A binder for this site has to cover exposed hydrophobic side chains on a helix and a nearby strand, while also accommodating the polar side chains and backbone groups around them. The target is the stress response translation initiation inhibitor YciH from Opitutae, possibly a single domain of it, and the binder is a nanobody of 121 residues. All structures and outcomes described here are computed, and none is an experimental measurement.

Target sequence: MGRVEIRREKAGRGGKTVTTLQAFATHLPQSQLERLCYDLKKHCACGGTRKERTIELQGDVRERAFAFLLQRGFAPVRSGG

Starting nanobody: QVQLQESGGGLVQPGGSLRLSCAASGRTLSSLNMSWFRQAPGKEREFVAVARSGGGPPFYADSVQGRFTVSRDDAKNTVYLQMNSLKPEDTAVYYCAIAELLSRGSALIYWGQGTQVTVSS

Structure prediction before any mutation:
Amino acid sequence: MGRVEIRREKAGRGGKTVTTLQAFATHLPQSQLERLCYDLKKHCACGGTRKERTIELQGDVRERAFAFLLQRGFAPVRSGG
Amino acid sequence: QVQLQESGGGLVQPGGSLRLSCAASGRTLSSLNMSWFRQAPGKEREFVAVARSGGGPPFYADSVQGRFTVSRDDAKNTVYLQMNSLKPEDTAVYYCAIAELLSRGSALIYWGQGTQVTVSS
């Protein structure tokens, strides 16, 4: 566990809002990131995907993700707009 | 309803120390991770430290690593933040927080009311 950045972004030409989790601590293994992505999608009731060390969740679920990460003992940091 | 009460803030000179306390009521903290955040005027609230439940290791923001120590006394339902080698940039209102995950898609974050720490000559 450790630091993670939470950002709201616009995805693609269509301008869909996504919530991006990134800058995970470098020692967090890929298998844990995959598990986290699964759990986040279930908790936030949203779609999402993981590419390498970034998790992208559909919609603006920053508050739900923040609370989930805080409950799990991560150090969530809001960044960007 | 959970209530969190921070205490121990004050005015201190650079290089000084303070010990903050966060006492909880309405909920036993022993199974919960408890975090410290701070907010300086005109800035966003930022993570400081987390006291993990179940004997998990604490985690600290880079800016306080090596200077701050978080601890818990589950019998007193209280978490502490020992702040050493304080700098003017540590000046902020310090908040403790817990999060509870509820049924599908719901969560609550409980924040204390905050305690002011001012580091100045």
């Amino acid at each position: 566990m450790g630091r993670v950045e939470i950002r709201r972004e616009k995805a693609g030409r269509g301008g869909k809002t996504v919530t991006t989790l990134q800058a995970f601590a470098t020692h967090l293994p890929q298998s844990q990131l995959e598990r986290l992505c699964y759990d986040l999608k279930k908790h936030c009731a949203c779609g999402g995907t993981r590419k390498e060390r970034t998790i992208e969740l559909q919609g603006d679920v920053r508050e739900r993700a923040f609370a989930f990460l805080l409950q799990r003992g991560f150090a969530p940091v809001r960044s960007g707009g | 309803q959970v209530q969190l009460q921070e205490s121990g803030g004050g005015l201190v000179q650079p290089g000084g120390s303070l010990r903050l306390s966060c006492a909880a009521s309405g909920r036993t903290l022993s199974s919960l991770n408890m975090s410290w955040f701070r907010q300086a005027p005109g800035k966003e609230r930022e993570f400081v430290a987390v006291a993990r439940s179940g004997g998990g290791p604490p985690f600290y923001a880079d800016s306080v690593q090596g200077r701050f120590t978080v601890s818990r006394d589950d019998a007193k339902n209280t978490v502490y933040l020992q702040m050493n080698s304080l700098k003017p940039e540590d000046t902020a209102v310090y908040y403790c927080a817990i999060a509870e995950l509820l049924s599908r898609g719901s969560a609550l974050i409980y924040w204390g009311q905050g305690t002011q720490v001012t580091v100045s000559s």

Residues are numbered sequentially along each chain, without an antibody numbering scheme. In the starting model, the binder's framework residues Phe37 and Phe47 join its three loops, CDR1, CDR2 and CDR3, in contacting the target. Each candidate makes one or more substitutions in the binder and is compared with the baseline, the best design up to that point.

## Candidate 1: position 35

Ser35, in CDR1, only grazes the target's Leu70. What does Ser35→Leu do?

It is predicted to be severely damaging, and the starting design remains the baseline. The model finds no reliable binding arrangement. Although leucine could in principle pair with the target's leucine, there is probably too little room for it here.

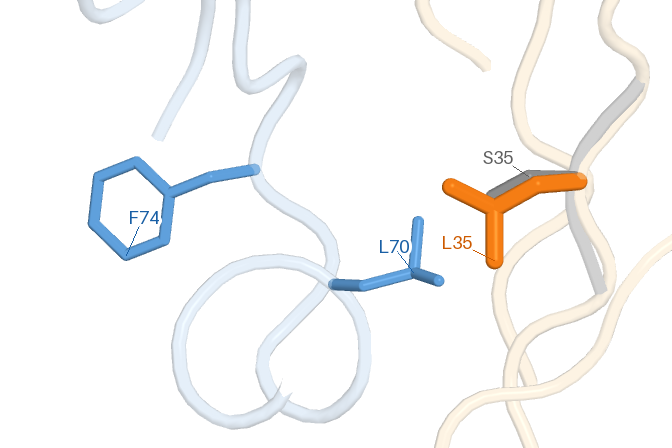
Ser35→Leu overlaid on the earlier pose near the target's Leu70 and Phe74, with the old side chain gray, the new one orange and target residues blue. These views use one predicted model apiece and draw its polar contacts as dashes; the discussion ignores those that don't recur across predictions.

## Candidate 2: position 52

Arg52, in CDR2, rests against the target's Met1 and hydrogen-bonds to the backbone of its Gly73. How does Arg52→Tyr fare?

The calculation strongly disfavors it, so the baseline stands. No convincing complex emerges. A broad, rigid ring may fit poorly where a flexible chain lay against the target.

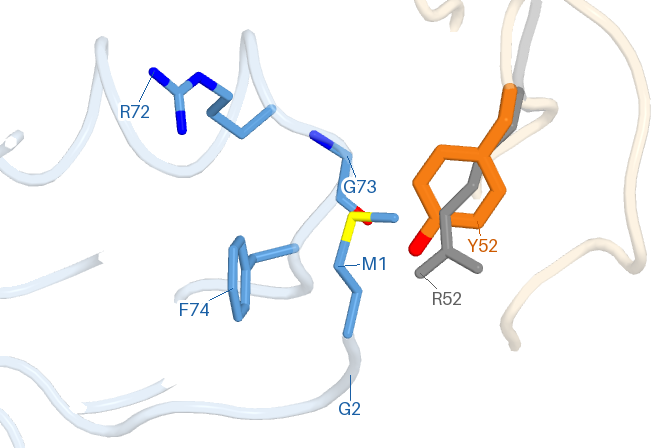
Arg52→Tyr overlaid on the earlier pose, with the target's Met1, Gly2 and Arg72 to Phe74.

## Candidate 3: position 34

Met34, in CDR1, has no lasting contact with the target. What follows from Met34→Val?

The substitution is predicted to be advantageous, and Val34 enters the baseline. Valine makes no lasting contact either, so contacts at this position do not explain the gain. This residue usually points into a nanobody's core, where a β-branched side chain might steady the strand carrying Asn33.

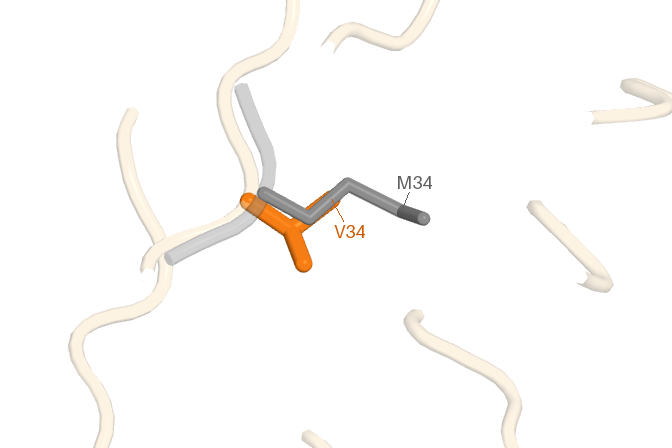
Met34→Val, with no target residue near enough to be drawn.

## Candidate 4: position 104

Arg104, in CDR3, does not engage the target consistently. What is the effect of Arg104→Val?

It is predicted to be tolerated, with no clear gain, and is not kept. Valine settles against the target's Ala45, but this small hydrophobic contact seems to add little. The positive charge appears dispensable.

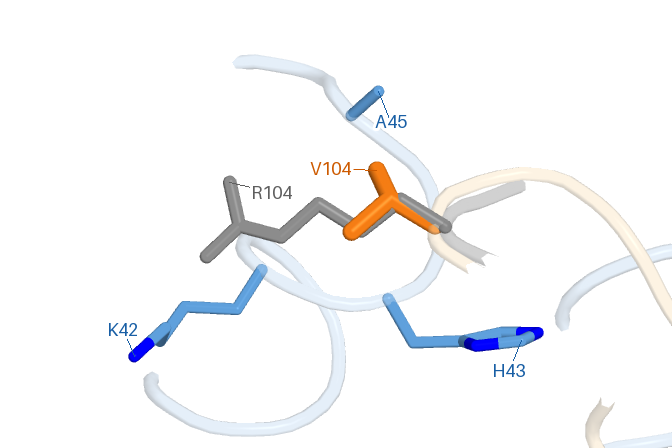
Arg104→Val beside the target's Lys42, His43 and Ala45.

## Candidate 5: position 31

Ser31 is a CDR1 residue with no persistent target contact. How does Ser31→Thr compare?

The calculation is indifferent, and serine stays. Threonine also remains clear of the target, so its extra methyl group presumably has nothing to gain or disturb.

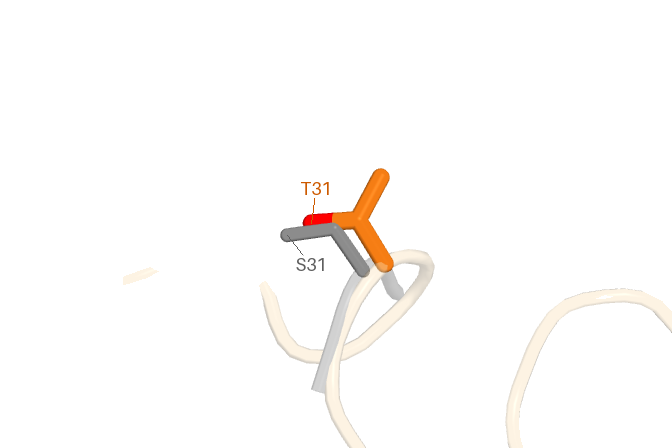
Ser31→Thr, with no target residue within drawing range.

## Candidate 6: position 33

Asn33, in CDR1, hydrogen-bonds to the backbone of the target's Gln71 and lies against its Gly73. What happens with Asn33→Met?

This is expected to hurt badly and is dropped. The binder can no longer be placed with confidence. Methionine is longer and cannot donate a hydrogen bond, so it probably crowds the end of the target helix while leaving a backbone carbonyl without a partner.

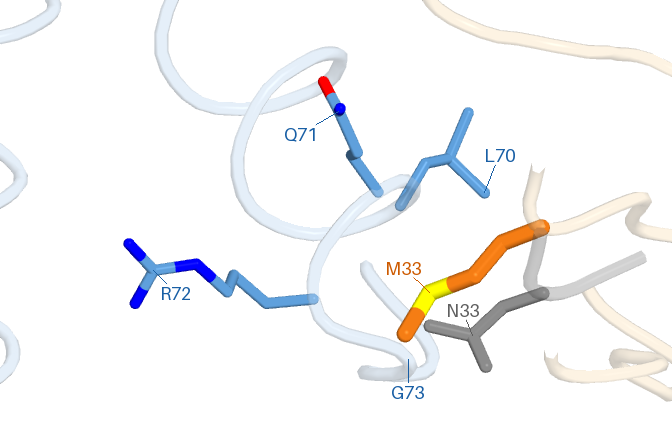
Asn33→Met near the target's Leu70, Gln71, Arg72 and Gly73.

## Candidate 7: positions 52 and 103

In the current baseline, Arg52 touches the target's Met1 and hydrogen-bonds to the backbones of both Met1 and Gly73. Ser103, in CDR3, has no regular contact. What does Arg52→Phe/Ser103→Asn do?

The pair is heavily disfavored by the calculation, and neither substitution is retained. No dependable pose is found. The two effects cannot be separated, although the similar result with tyrosine casts suspicion on the aromatic ring at position 52.

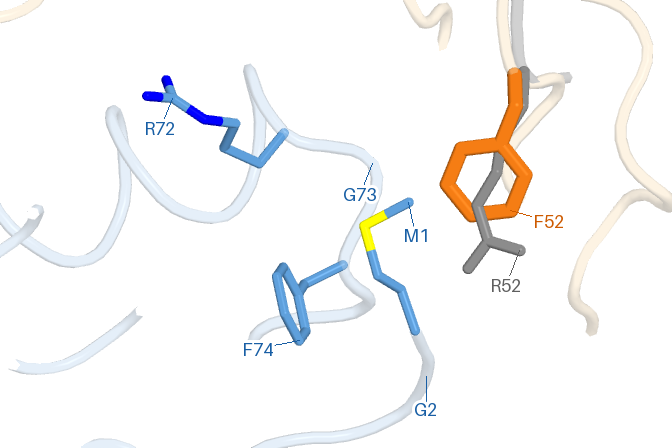
Arg52→Phe overlaid on the earlier pose, with the target's Met1, Gly2 and Arg72 to Phe74.

## Candidate 8: position 33

Asn33 still meets the target at the Gln71 backbone and Gly73. How does Asn33→Phe fare?

Severe damage is predicted, and asparagine stays. The model again fails to settle on a complex. Phenylalanine and methionine differ in shape, but both are larger and nonpolar, which suggests a need for a compact hydrogen-bond donor.

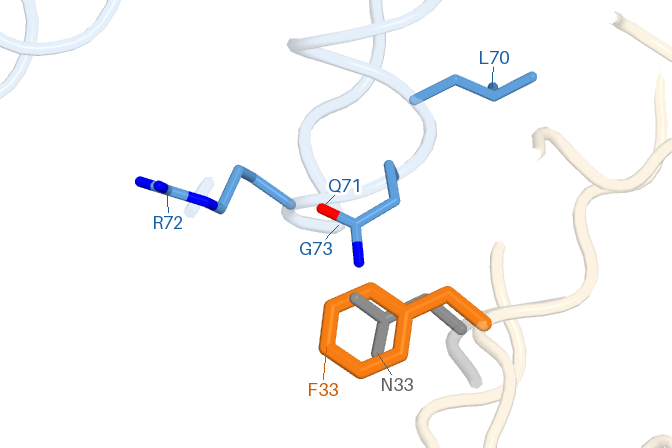
Asn33→Phe beside the target's Leu70 to Gly73.

## Candidate 9: position 101

Leu101, in CDR3, nestles among the target's His43, Phe68 and Gln71. What is the outcome of Leu101→Phe?

It is expected to hurt greatly, leaving the baseline unchanged. No trustworthy pose remains. Phenylalanine is also hydrophobic, so the likely problem is shape: a larger, flat ring may not fit the space between the two target helices.

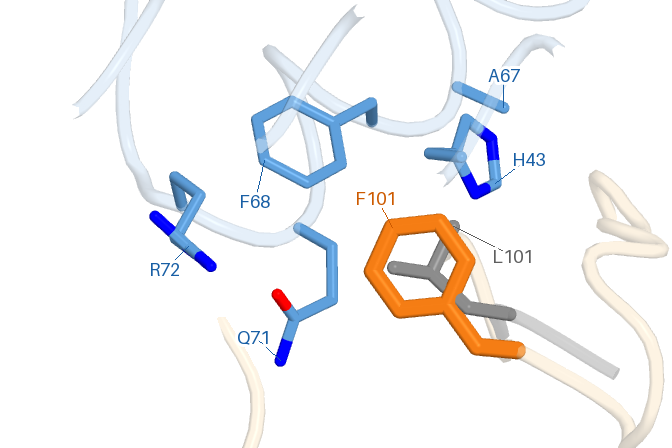
Leu101→Phe with the target's His43, Ala67, Phe68, Gln71 and Arg72.

## Candidate 10: position 105

Gly105, in CDR3, brushes the target's His43 and Arg64. What does Gly105→Leu bring?

The calculation disfavors it, though less sharply than the earlier losses, and it is set aside. Leucine does reach the target's Ala45. Making room for its projecting side chain may shift the loop at a cost greater than that contact repays.

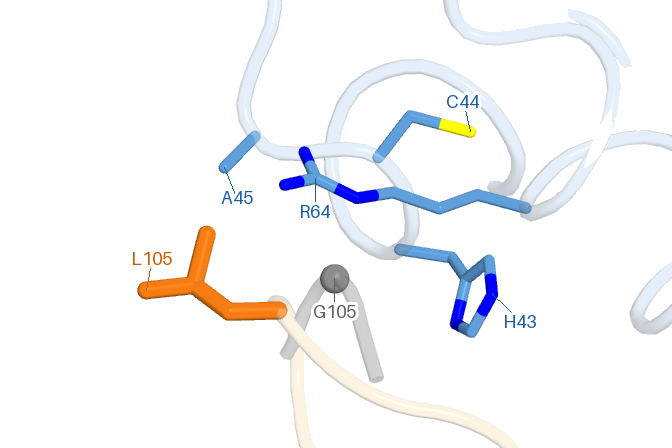
Gly105→Leu near the target's His43, Cys44, Ala45 and Arg64.

## Candidate 11: position 104

Arg104 still has no stable partner on the target. How does Arg104→Pro compare?

This substitution is expected to help, and Pro104 joins Val34 in the baseline. Proline makes only glancing contact with the target's Lys42, His43 and Ala45, while the binder's Gly105 now forms a backbone hydrogen bond with His43. Since valine also removes the charge but brings no gain, the benefit probably comes from proline restricting the loop's shape.

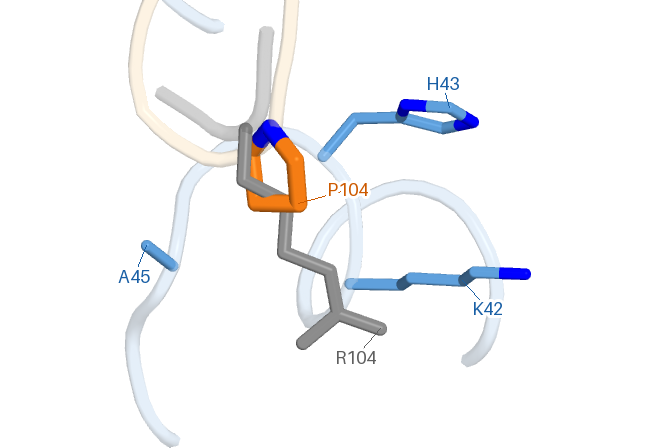
Arg104→Pro beside the target's Lys42, His43 and Ala45.

## Candidate 12: positions 105 and 109

Gly105 shares a backbone hydrogen bond with the target's His43, and Ile109, also in CDR3, sits on the target's Phe66, Ala67 and Leu70. What follows from Gly105→Leu/Ile109→Gln?

The combination is predicted to be highly damaging and is discarded. It yields no credible binding mode. Leu105 is already unfavorable alone on the previous baseline, and a polar amide on a hydrophobic patch plausibly adds to the harm, but Gln109 is not tested separately.

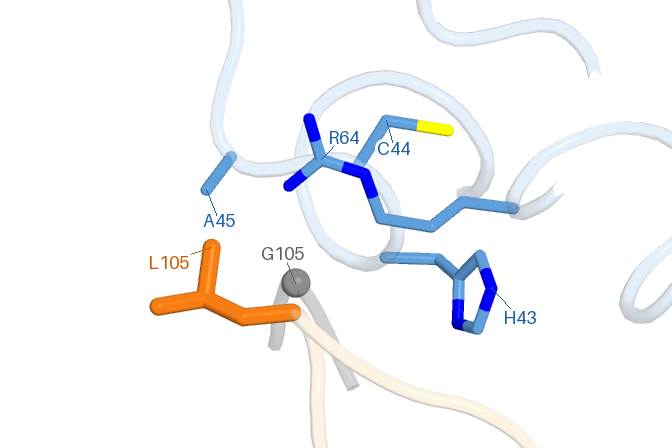
Gly105→Leu with the target's His43, Cys44, Ala45 and Arg64.

## Candidate 13: positions 105 and 107

Gly105 retains its hydrogen bond to the target's His43, while Ala107, in CDR3, just reaches the target's Ala67. What does Gly105→Pro/Ala107→Ser do?

The calculation favors the pair, and both substitutions enter the baseline. Pro105 gives up the hydrogen bond but fits against the target's Cys44, Ala45 and Arg64. Ser107 skims the target's His43 and Ala67, and Pro104 now rests firmly on His43. A compact ring may suit this spot better than leucine does, but neither substitution can be credited alone.

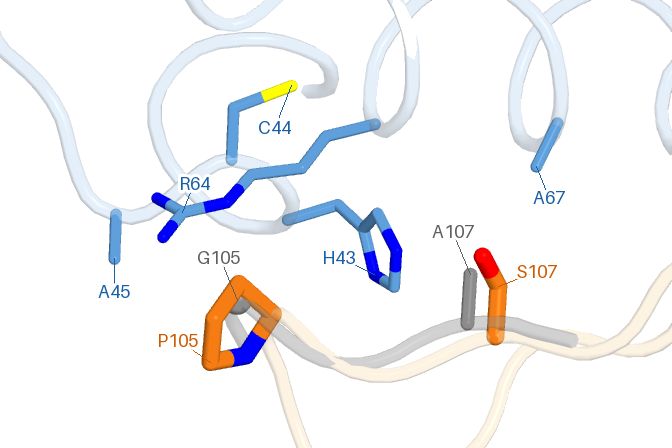
Gly105→Pro/Ala107→Ser with the target's His43, Cys44, Ala45, Arg64 and Ala67.

## Candidate 14: position 52

Arg52 continues to touch the target's Met1 and to hydrogen-bond to the Met1 and Gly73 backbones. What happens with Arg52→Leu?

It is predicted to be tolerated, without improvement, so arginine stays. Leucine lies against the target's Gly73 and forms neither hydrogen bond. Those bonds therefore seem dispensable, at least on this baseline, and ring shape is the likelier explanation for the aromatic results.

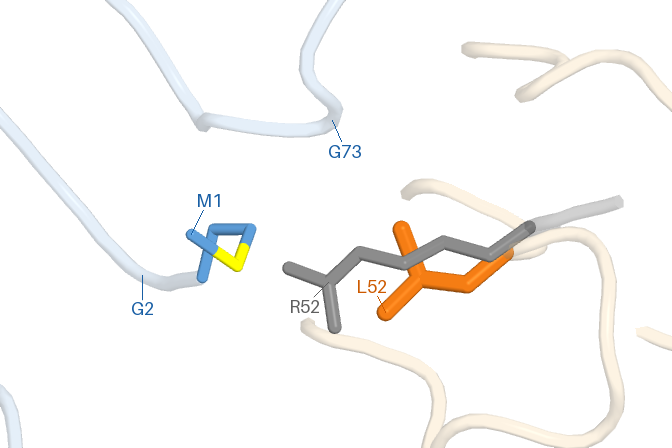
Arg52→Leu near the target's Met1, Gly2 and Gly73.

## Candidate 15: position 101

Leu101 remains in contact with the target's His43, Phe68 and Gln71. How does Leu101→Gly fare?

The calculation rates it as strongly disfavored, and leucine is kept. No well-defined complex is obtained. Glycine probably leaves a cavity and loosens the loop. Together with the phenylalanine result, this suggests a space that needs filling but has a size limit.

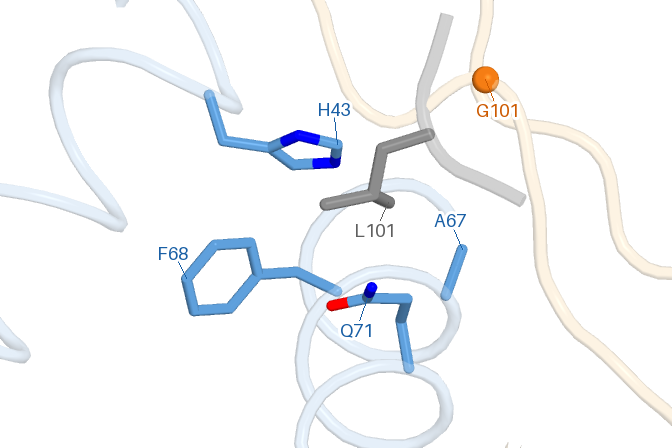
Leu101→Gly with the target's His43, Ala67, Phe68 and Gln71.

## Candidate 16: positions 105 and 108

Pro105 contacts the target's Cys44, Ala45 and Arg64, whereas Leu108, in CDR3, has no sustained contact. What is the effect of Pro105→Gly/Leu108→Lys?

The pair is expected neither to help nor to hurt, and the baseline holds. Gly105 regains its backbone hydrogen bond with the target's His43, Pro104 loses its close contact with that residue, and Lys108 stays off the target. The hydrogen bond and the proline packing may be comparable alternatives, although Lys108 could mask a difference.

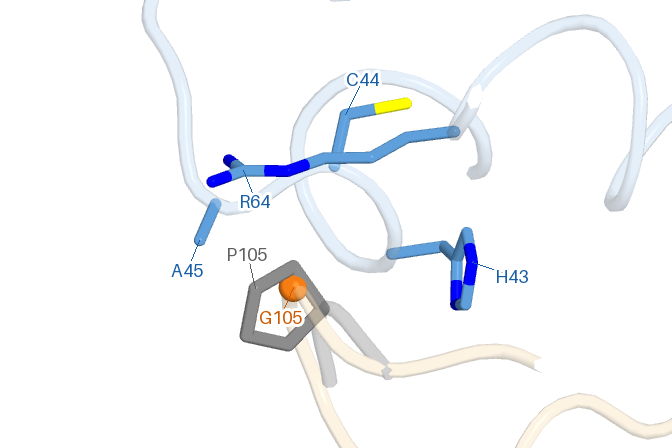
Pro105→Gly beside the target's His43, Cys44, Ala45 and Arg64.

## The resulting design

The best design overall is candidate 13, which carries Met34→Val/Arg104→Pro/Gly105→Pro/Ala107→Ser. The calculation favors it over the start by a large margin, though its predicted interface is only moderately certain.

Final nanobody: QVQLQESGGGLVQPGGSLRLSCAASGRTLSSLNVSWFRQAPGKEREFVAVARSGGGPPFYADSVQGRFTVSRDDAKNTVYLQMNSLKPEDTAVYYCAIAELLSPPSSLIYWGQGTQVTVSS

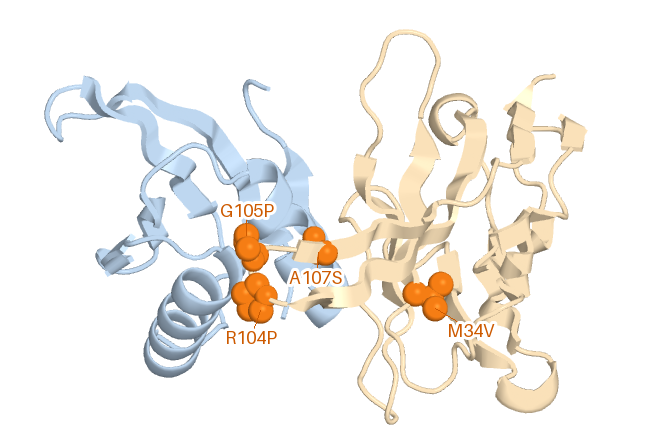
The final complex, with the target pale blue, the binder pale orange and the side chains that differ from the start as orange spheres.

## What this target wants

The predictions favor hydrophobic cover for the target helix bearing Phe66, Ala67 and Leu70, supplied by the binder's Phe37, Ala99 and Ile109. The binder's Phe47 and Phe59 extend that cover to the target's Ala75. Of these binder positions, only 109 is varied, and only in a pair, so their roles rest mainly on modelled contacts.

The clearest predicted preferences are for leucine at binder position 101, between the target's His43, Phe68 and Gln71, and for a compact donor such as asparagine at 33, facing the target's Gln71 backbone. Position 52 accepts arginine or leucine. Near the target's His43 to Ala45, the predictions favor proline at binder position 104 and either proline or glycine at 105, alongside Ser107. Valine at 34 is favored without touching the target.

The calculations argue against large nonpolar residues at binder position 33, leucine at 35 or 105, aromatic rings at 52, and either phenylalanine or glycine at 101. Less certainly, they argue against a polar side chain at 109.